Researcher: The target is a bacterial SnoaL-like domain-containing protein: MTPFDDPQAELAWMFLQSLCEGGDLDEGFALLSNDFTYWSIVTRTELDKKTFRRAVERRKQVFEVNIELIRCVNEGETVVVEGHCDGVSADRTRYDSPFVCIFETRDGMIISLREYSDTQSLAEVYPVACATPGRC

The starting nanobody, numbered sequentially along its chain, is: EVQLVESGGGLVQPGGSLRLSCTTSTSLSNFPLPGWYRQAPGKQRELVASINRSGYTSYADSMKGRFTISRDNARNTVFLEMNNLTTEDTAVYYCNARSRGGRRGGTQYWGQGTQVTVSS

Co-folded model of the target and the binder:
């Protein structure tokens, strides 16, 4: 077990775990401010808290994921989490992607998440989800 | 072993108040986000309120303004003050806490629950 030295890094990882197989979305979303925003390199669009929750719920209906921590660094209220994500879709296509998540925090709450991951691996599982023109 | 013990439930008339307590068997500071859930008969368990280690709180929309969560680290206790209760608040209330995690996250612990009944 690798405990974090920083409470903000601990909350960021706890939040990411809540999105995974066996996670508790109510617990995880309680870590987010009401004005929380999510951005992903896959879609290049910004979602509010409610829209992001619906997107996570839809993804969990298609496949579950697990994550492993590679490392976490932070400076002040910014937390960067590097990890590895894996899952298997209903048609047995394996999803396998390293990721970097950049969190901003304020007053003990998460106010934003920017997610960077392998868009090519996602396109193989969800062909229409490619964020880069000419790559799908 | 980590144990969470709830108390303070009971029968109350509509418009009344109750204060629930949850005492942790280990230091409350070991838990990043202790909180309260409830489950009414035939319904799914739902989050009521949570309080992080820094004292910042989150509430389900339906409880906002009527319920207050607080913590006392010296007594290893999390409180839920419930005011202006209605029959819709009748449920078993559960204390919840998740231990600090490592690479795979922490363990979620639940109390046995305390019954709150709002009836005239």
């Amino acid at each position: 077990m690798t405990p974090f030295d920083d409470p903000q890094a601990e909350l960021a990882w706890m939040f990411l775990q809540s999105l995974c197989e066996g996670g508790d979305l109510d617990e995880g979303f309680a870590l987010l401010s009401n004005d929380f925003t999510y951005w992903s390199i896959v879609t290049r669009t910004e979602l509010d808290k409610k829209t992001f929750r619906r997107a996570v719920e839809r993804r969990k209906q298609v496949f579950e994921v697990n994550i492993e921590l590679i490392r976490c660094v932070n400076e002040g209220e910014t937390v960067v989490v590097e990890g590895h994500c894996d899952g298997v879709s209903a048609d047995r296509t394996r999803y396998d992607s390293p990721f970097v998540c950049i969190f901003e925090t304020r007053d003990g709450m998460i106010i934003s998440l920017r997610e960077y991951s392998d868009t090519q691996s996602l396109a193989e599982v969800y062909p229409v989800a490619c964020a880069t023109p000419g790559r799908c | 072993e980590v144990q969470l013990v709830e108390s303070g439930g009971g029968l109350v008339q509509p418009g009344g108040s109750l204060r629930l307590s949850c005492t942790t068997s280990t230091s409350l500071s070991n838990f990043p986000l202790p909180g309260w859930y409830r489950q009414a008969p035939g319904k799914q368990r739902e989050l009521v309120a949570s309080i992080n280690r820094s004292g910042y709180t989150s509430y389900a929309d339906s409880m906002k303004g009527r319920f207050t969560i607080s913590r006392d680290n010296a007594r290893n206790t999390v409180f839920l003050e419930m005011n202006n209760l209605t029959t819709e608040d009748t449920a078993v209330y559960y204390c919840n806490a998740r231990s600090r995690g490592g690479r795979r996250g922490g363990t979620q612990y639940w109390g046995q629950g305390t019954q709150v009944t709002v009836s005239s």

Modeller: All structures and binding effects here are computed predictions, not laboratory measurements.

Researcher: How does G to I at position 106, in the binder's CDR3, affect recognition of the target?

Modeller: Predicted recognition suffers greatly, so the starting design remains the current lead. G106 has no lasting contact, and with isoleucine the binder cannot be placed reliably. This version of the loop may need glycine's flexibility.

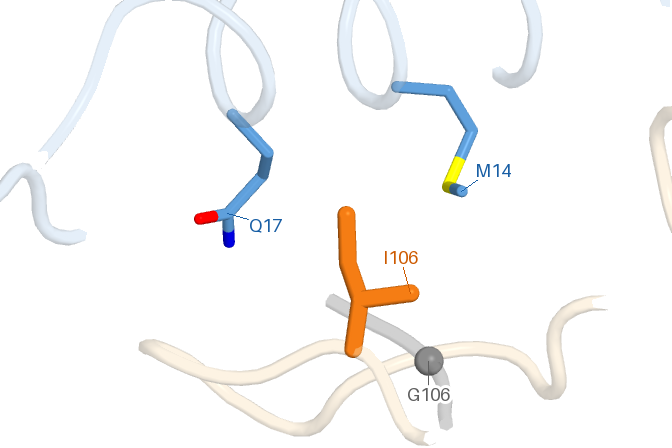
G to I at position 106, with the old residue gray, the new one orange and target M14 and Q17 blue. Dashes in these pictures mark polar contacts in a single prediction; only those that persist from model to model count as bonds in the text.

Researcher: Is binding stronger or weaker with S to V at position 50, in CDR2?

Modeller: Stronger, in the prediction, and V50 is carried forward. Both side chains only graze target A30, so the contacts don't explain the gain.

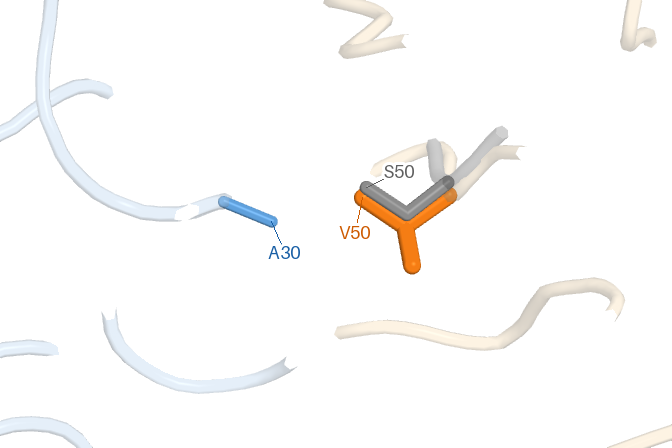
S to V at position 50, with target A30.

Researcher: Sort S to T at position 58, in CDR2: stronger binder, weaker binder or no change?

Modeller: A weaker predicted binder, so S58 stays. Threonine rests against target A30 as serine does, and adds a hydrogen bond to its backbone. The extra bond brings no overall benefit, and the cause of the loss is unclear.

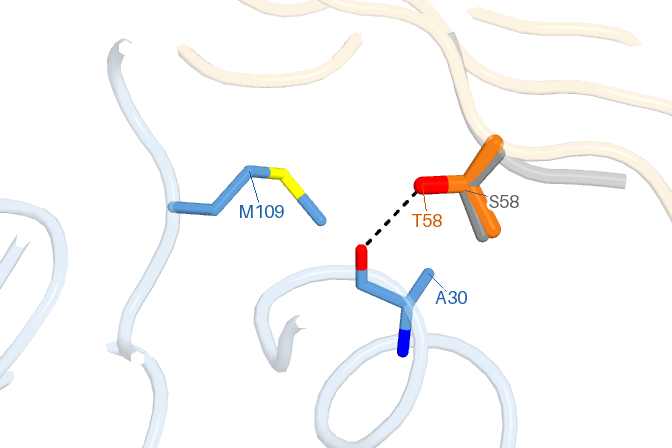
S to T at position 58, with target A30 and M109.

Researcher: Help me understand what Q to N at position 108, in CDR3, does to recognition.

Modeller: Modelled recognition suffers badly, and the mutation is dropped. Q108 hydrogen-bonds to target D24, while the variant finds no dependable binding position. Asparagine has the same amide on a chain one carbon shorter, so it may not reach.

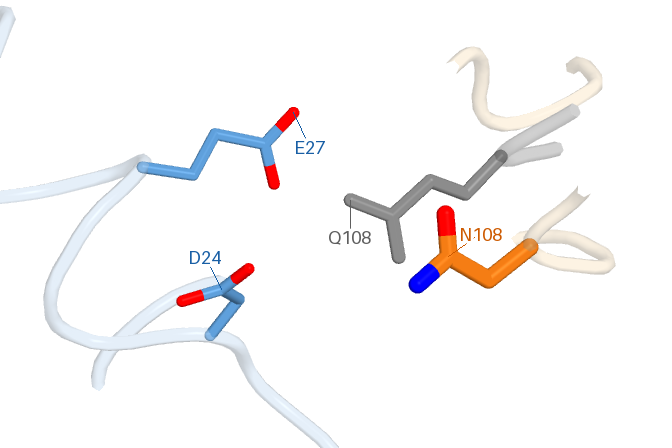
Q to N at position 108, with target D24 and E27.

Researcher: And Q to K at position 108: stronger or weaker?

Modeller: Predicted binding is stronger, and K108 joins the current lead. Lysine lies against target D24 and replaces the hydrogen bond with a salt bridge. Together with the previous round, this suggests that both reach and positive charge suit that acidic loop residue.

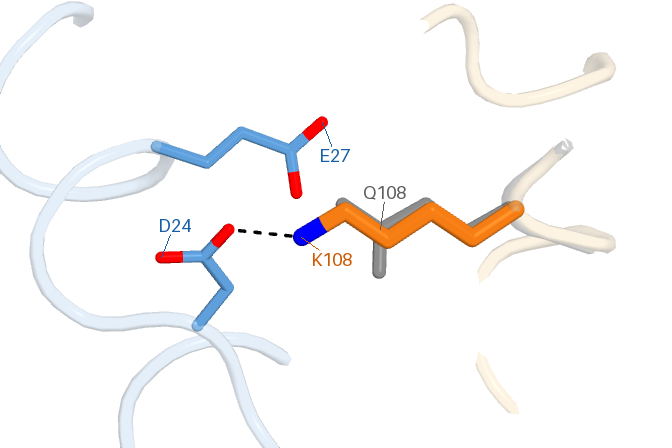
Q to K at position 108, with target D24 and E27.

Researcher: Which bin takes G to R at position 105, in CDR3: stronger, weaker or no change?

Modeller: No real change is predicted, so G105 stays. Glycine brushes target Q17, whereas arginine leans on it and hydrogen-bonds to the backbones of target Q17 and E21. The cost of ordering a long side chain may cancel those gains.

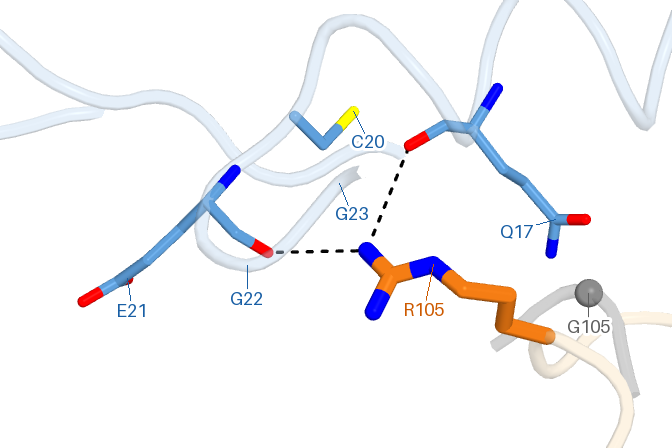
G to R at position 105, with target Q17, E21 and G22.

Researcher: What happens to recognition with S to Y at position 58?

Modeller: It is predicted to suffer, and the current lead keeps serine. Either residue sits against target A30, so in this pose the ring seems to add bulk without finding new partners.

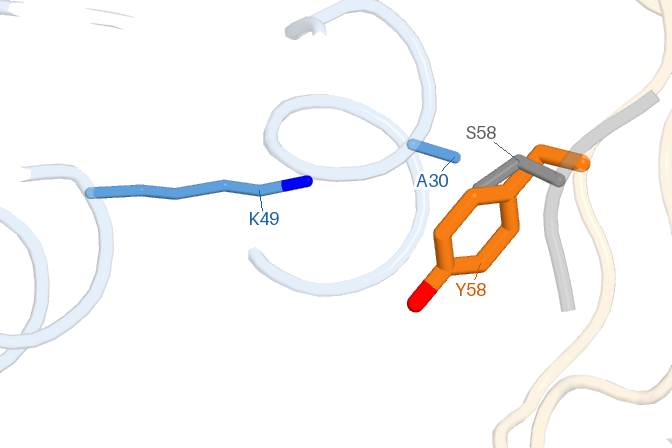
S to Y at position 58, with target A30 and K49.

Researcher: This round combines N to Y at position 52 and Y to K at position 56, in CDR2, with R to G at position 98 and R to K at position 100, in CDR3. Stronger or weaker?

Modeller: Far weaker as computed, and none is kept. In the current lead, N52 hydrogen-bonds to target G108's backbone and Y56 touches target D107. Binder R98 forms a salt bridge with target E27, while R100 forms one with target E10 and bonds to target F4's backbone. The variant has no trustworthy placement, and no single mutation can be blamed.

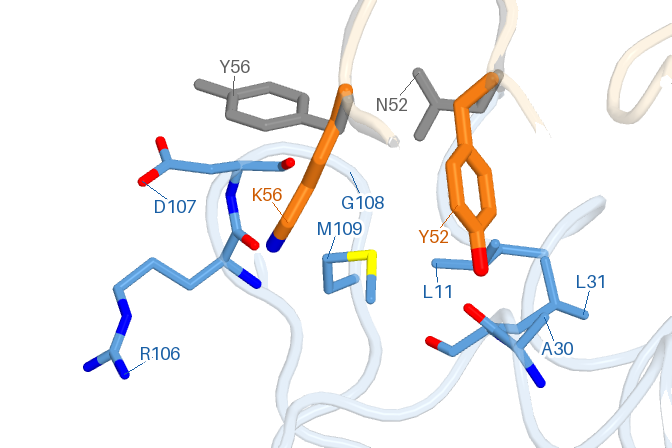
N to Y at position 52 and Y to K at position 56, laid onto the earlier design's pose, with target D107, G108 and M109.

Researcher: How would you sort R to K at position 98 alone?

Modeller: As a weaker predicted binder, so R98 stays. Lysine keeps the salt bridge to target E27 but loses arginine's close packing there. Charge alone apparently doesn't replace that fit.

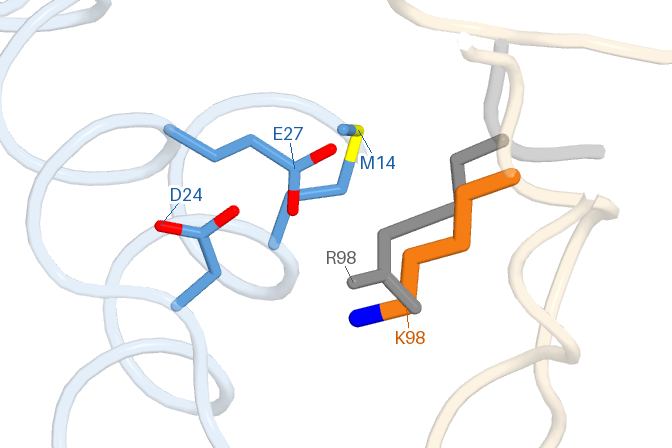
R to K at position 98, with target M14, D24 and E27.

Researcher: How does recognition respond to L to K at position 33, in CDR1?

Modeller: It falls sharply in the prediction, and leucine is retained. L33 nestles against E27 and L31 on a target helix, while lysine yields no convincing complex. Burying a charge beside target L31 probably costs more than the nearby acid could repay.

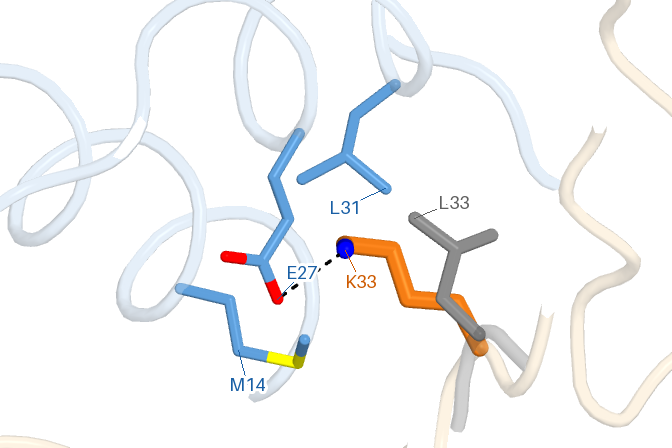
L to K at position 33, with target M14, E27 and L31.

Researcher: Take N to L at position 52, G to V at position 102, R to T at position 103 and G to R at position 105 together. Stronger or weaker?

Modeller: Weaker, as modelled, so the current lead stands. Binder L52 trades the bond to target G108 for contact with target L31. In CDR3, V102's backbone bonds to target W13, and R105 engages target Q17, E21 and G22, but T103 loses arginine's backbone bond to target Q17. Their individual effects can't be separated.

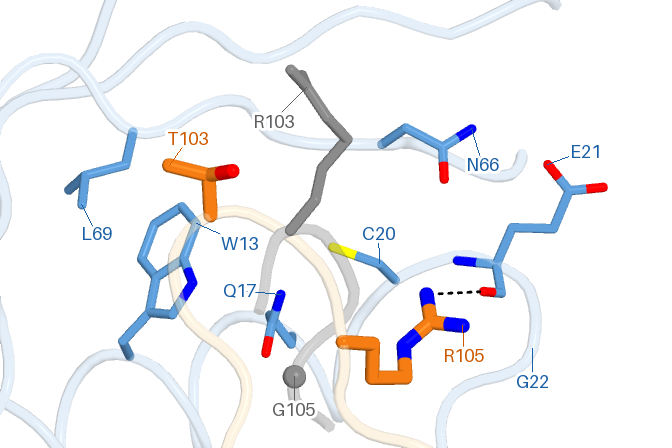
R to T at position 103 and G to R at position 105, with target W13, Q17, E21 and G22.

Researcher: Where does G to W at position 101, in CDR3, belong: stronger, weaker or unchanged?

Modeller: With the weaker predicted binders, and it is dropped. Glycine skims target E10, and tryptophan only skims target W13 and M14. The large ring may restrict the loop without gaining a snug fit.

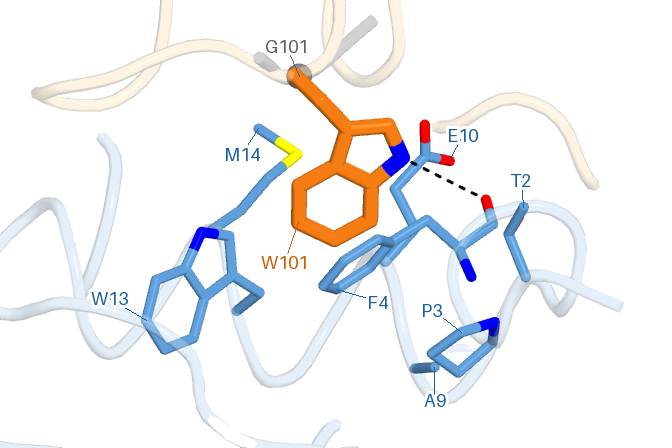
G to W at position 101, with target E10, W13 and M14.

Researcher: What is the combined effect on recognition of S to Y at position 58, R to K at position 98, G to A at position 102 and G to I at position 106?

Modeller: Predicted recognition improves, and all four enter the current lead. Binder Y58 now reaches beyond target A30 to L11, L31 and M109, and hydrogen-bonds to target G108's backbone. K98 keeps the salt bridge to target E27 and meets target M14. I106 settles against target M14 and Q17, while A102 only grazes target F4 and W13.

In the binder's framework, Y37 gains packing against target D24 and a hydrogen bond to target E27, which L47 also now touches. Binder N52 and R103 lose their bonds to target G108 and Q17 respectively, and K108 loses its salt bridge to target D24. Three of these mutations fare worse alone, so the set may support a shifted pose, with no one member earning the credit.

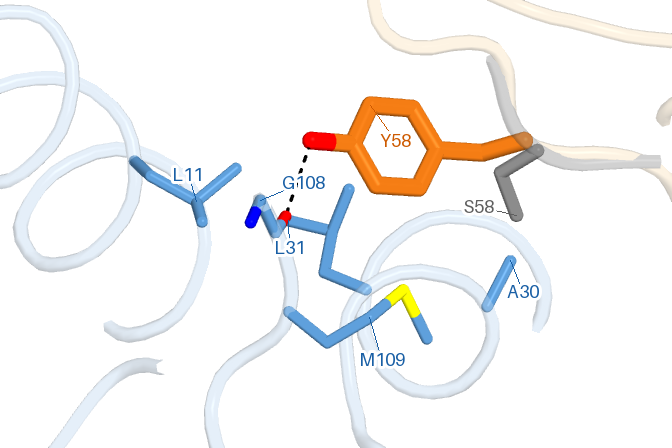
S to Y at position 58, with the old binder laid onto the new pose and target L11, A30, L31, G108 and M109.

Researcher: Pick the word for R to F at position 100: stronger or weaker?

Modeller: Stronger, by prediction, and F100 is carried forward. Arginine touches target F4 and bonds to its backbone. Phenylalanine gives up that bond but fits among target T2, P3, F4, W13 and M14, although binder I106 leaves target Q17. An aromatic ring plausibly suits this largely nonpolar patch between the target's N-terminal loop and a helix.

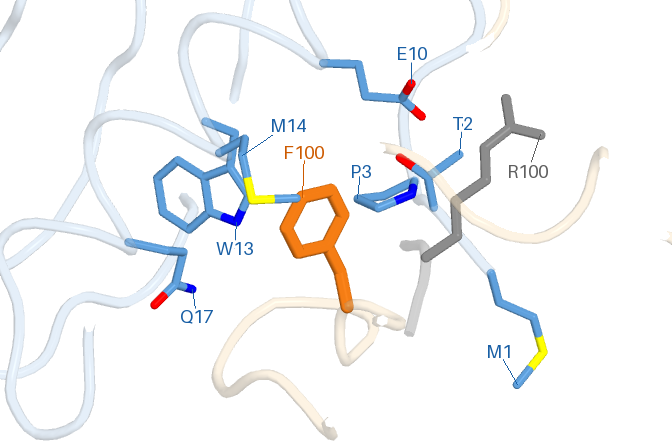
R to F at position 100, with target T2, P3, W13 and M14.

Researcher: Which bin fits S to G at position 54, in CDR2?

Modeller: No appreciable change in predicted binding, so S54 stays. Its faint contact with target P7 disappears and probably contributes little.

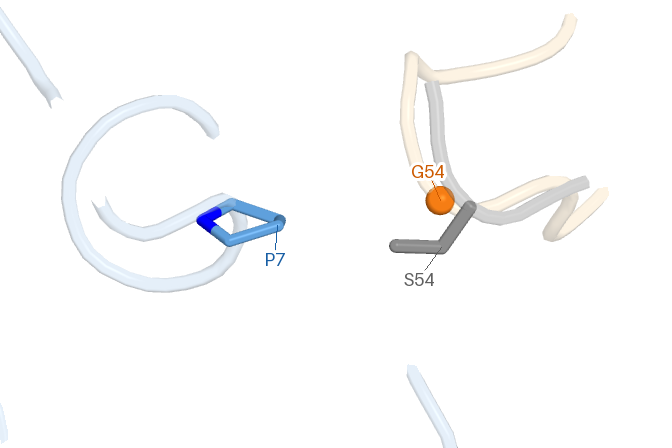
S to G at position 54, with target P7.

Researcher: I wonder how L to A at position 33 affects recognition.

Modeller: Computed recognition suffers greatly, and L33 stays. Leucine spans target M14, E27 and L31, while alanine reaches only M14. Binder K98 also loses target M14, though F100 picks up target Q17. With the lysine result, this suggests position 33 needs both bulk and nonpolar character.

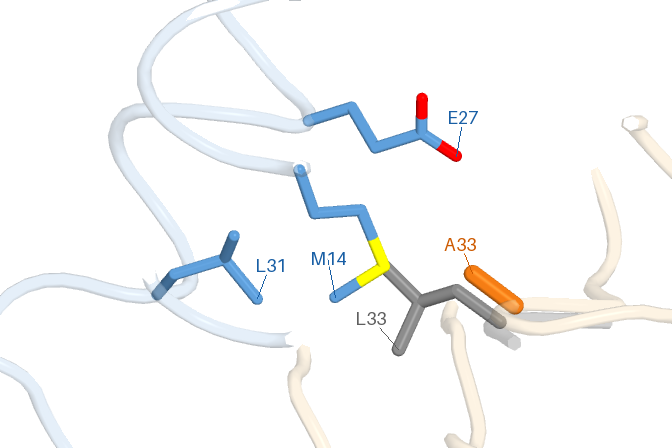
L to A at position 33, with target M14, E27 and L31.

Researcher: Is R to N at position 104, in CDR3, stronger or weaker?

Modeller: Neither; predicted binding is about equal, and R104 stays. Arginine forms salt bridges with E68 and D86 on the target's strands. Asparagine instead touches target P3 and W13, bonding to W13 through its own backbone. Binder I106 regains target Q17, while R103 and K108 lose bonds to the backbones of target L69 and G22. Gains and losses seem to balance.

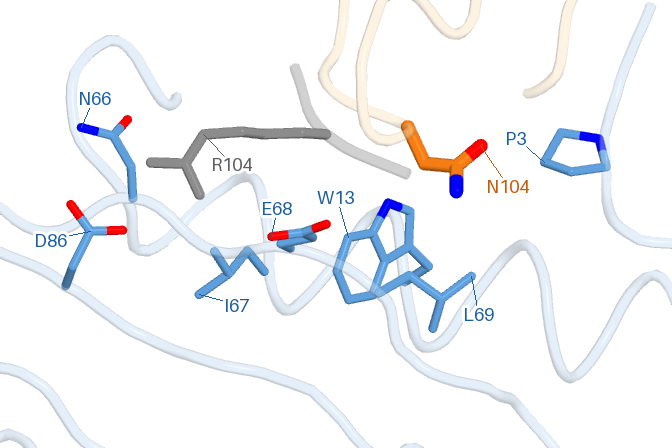
R to N at position 104, with target P3, W13, E68 and D86.

Researcher: Sort G in place of arginine, R to G at position 104: stronger, weaker or no change?

Modeller: Essentially no change is predicted, so the current lead stands. The salt bridges vanish, but glycine's backbone bonds to target W13 and Q17. Binder Y58 and I106 gain contact with target L11 and Q17 respectively, while K98 packs less closely against target E27. Again, the salt bridges look replaceable.

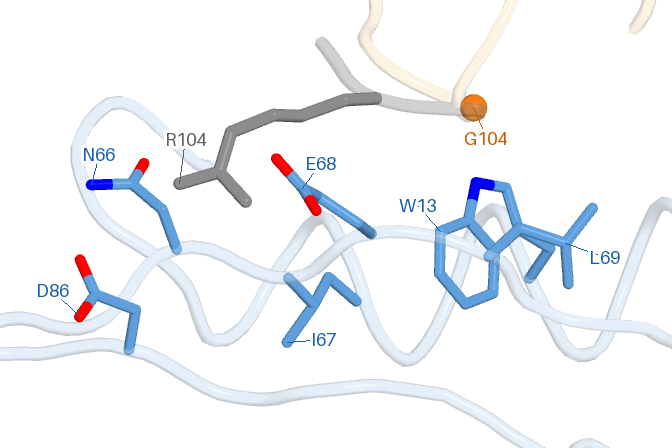
R to G at position 104, with target W13, E68 and D86.

Researcher: Which design is best overall?

Modeller: The current lead, predicted to bind far better than the start. It carries V50, Y58, K98, F100, A102, I106 and K108, and its modelled interface is confident. Its sequence is: EVQLVESGGGLVQPGGSLRLSCTTSTSLSNFPLPGWYRQAPGKQRELVAVINRSGYTYYADSMKGRFTISRDNARNTVFLEMNNLTTEDTAVYYCNAKSFGARRGITKYWGQGTQVTVSS

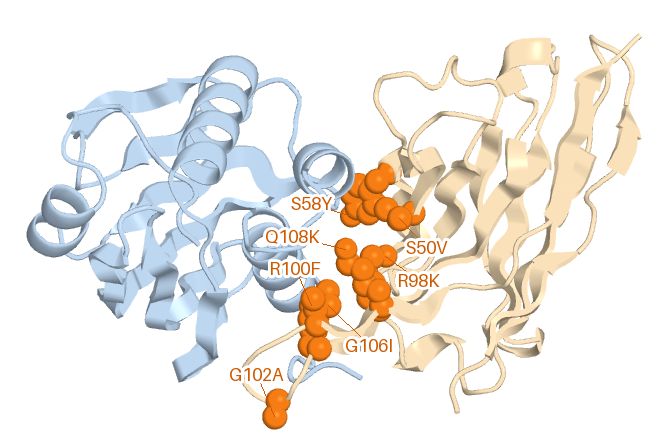
The whole final complex, with the target pale blue, the binder pale orange and side chains that differ from the start as orange spheres.

Researcher: What does this target want from a binder?

Modeller: The predictions favor nonpolar bulk against the target's helices: leucine at binder position 33 across target M14, E27 and L31, and phenylalanine at 100 among target F4, W13 and M14. Binder P32 also covers M14, and valine is preferred at 50 for reasons the contacts leave open.

Around that core, the target's acids meet positive or hydrogen-bonding partners: binder R53 pairs with target E10, K98 with target E27, and Y37 with target D24 and E27. Position 108 favors a long side chain, with lysine the best tried, although it ends up bonding to target G22's backbone. Binder Y58, K98 and I106 are favored only as a set with A102, while positions 54, 104 and 105 tolerate the single mutations tried.

The predictions argue against shrinking or charging binder position 33, shortening 108, putting tryptophan at 101, or replacing the contacts at 52, 56, 98 and 100 all at once.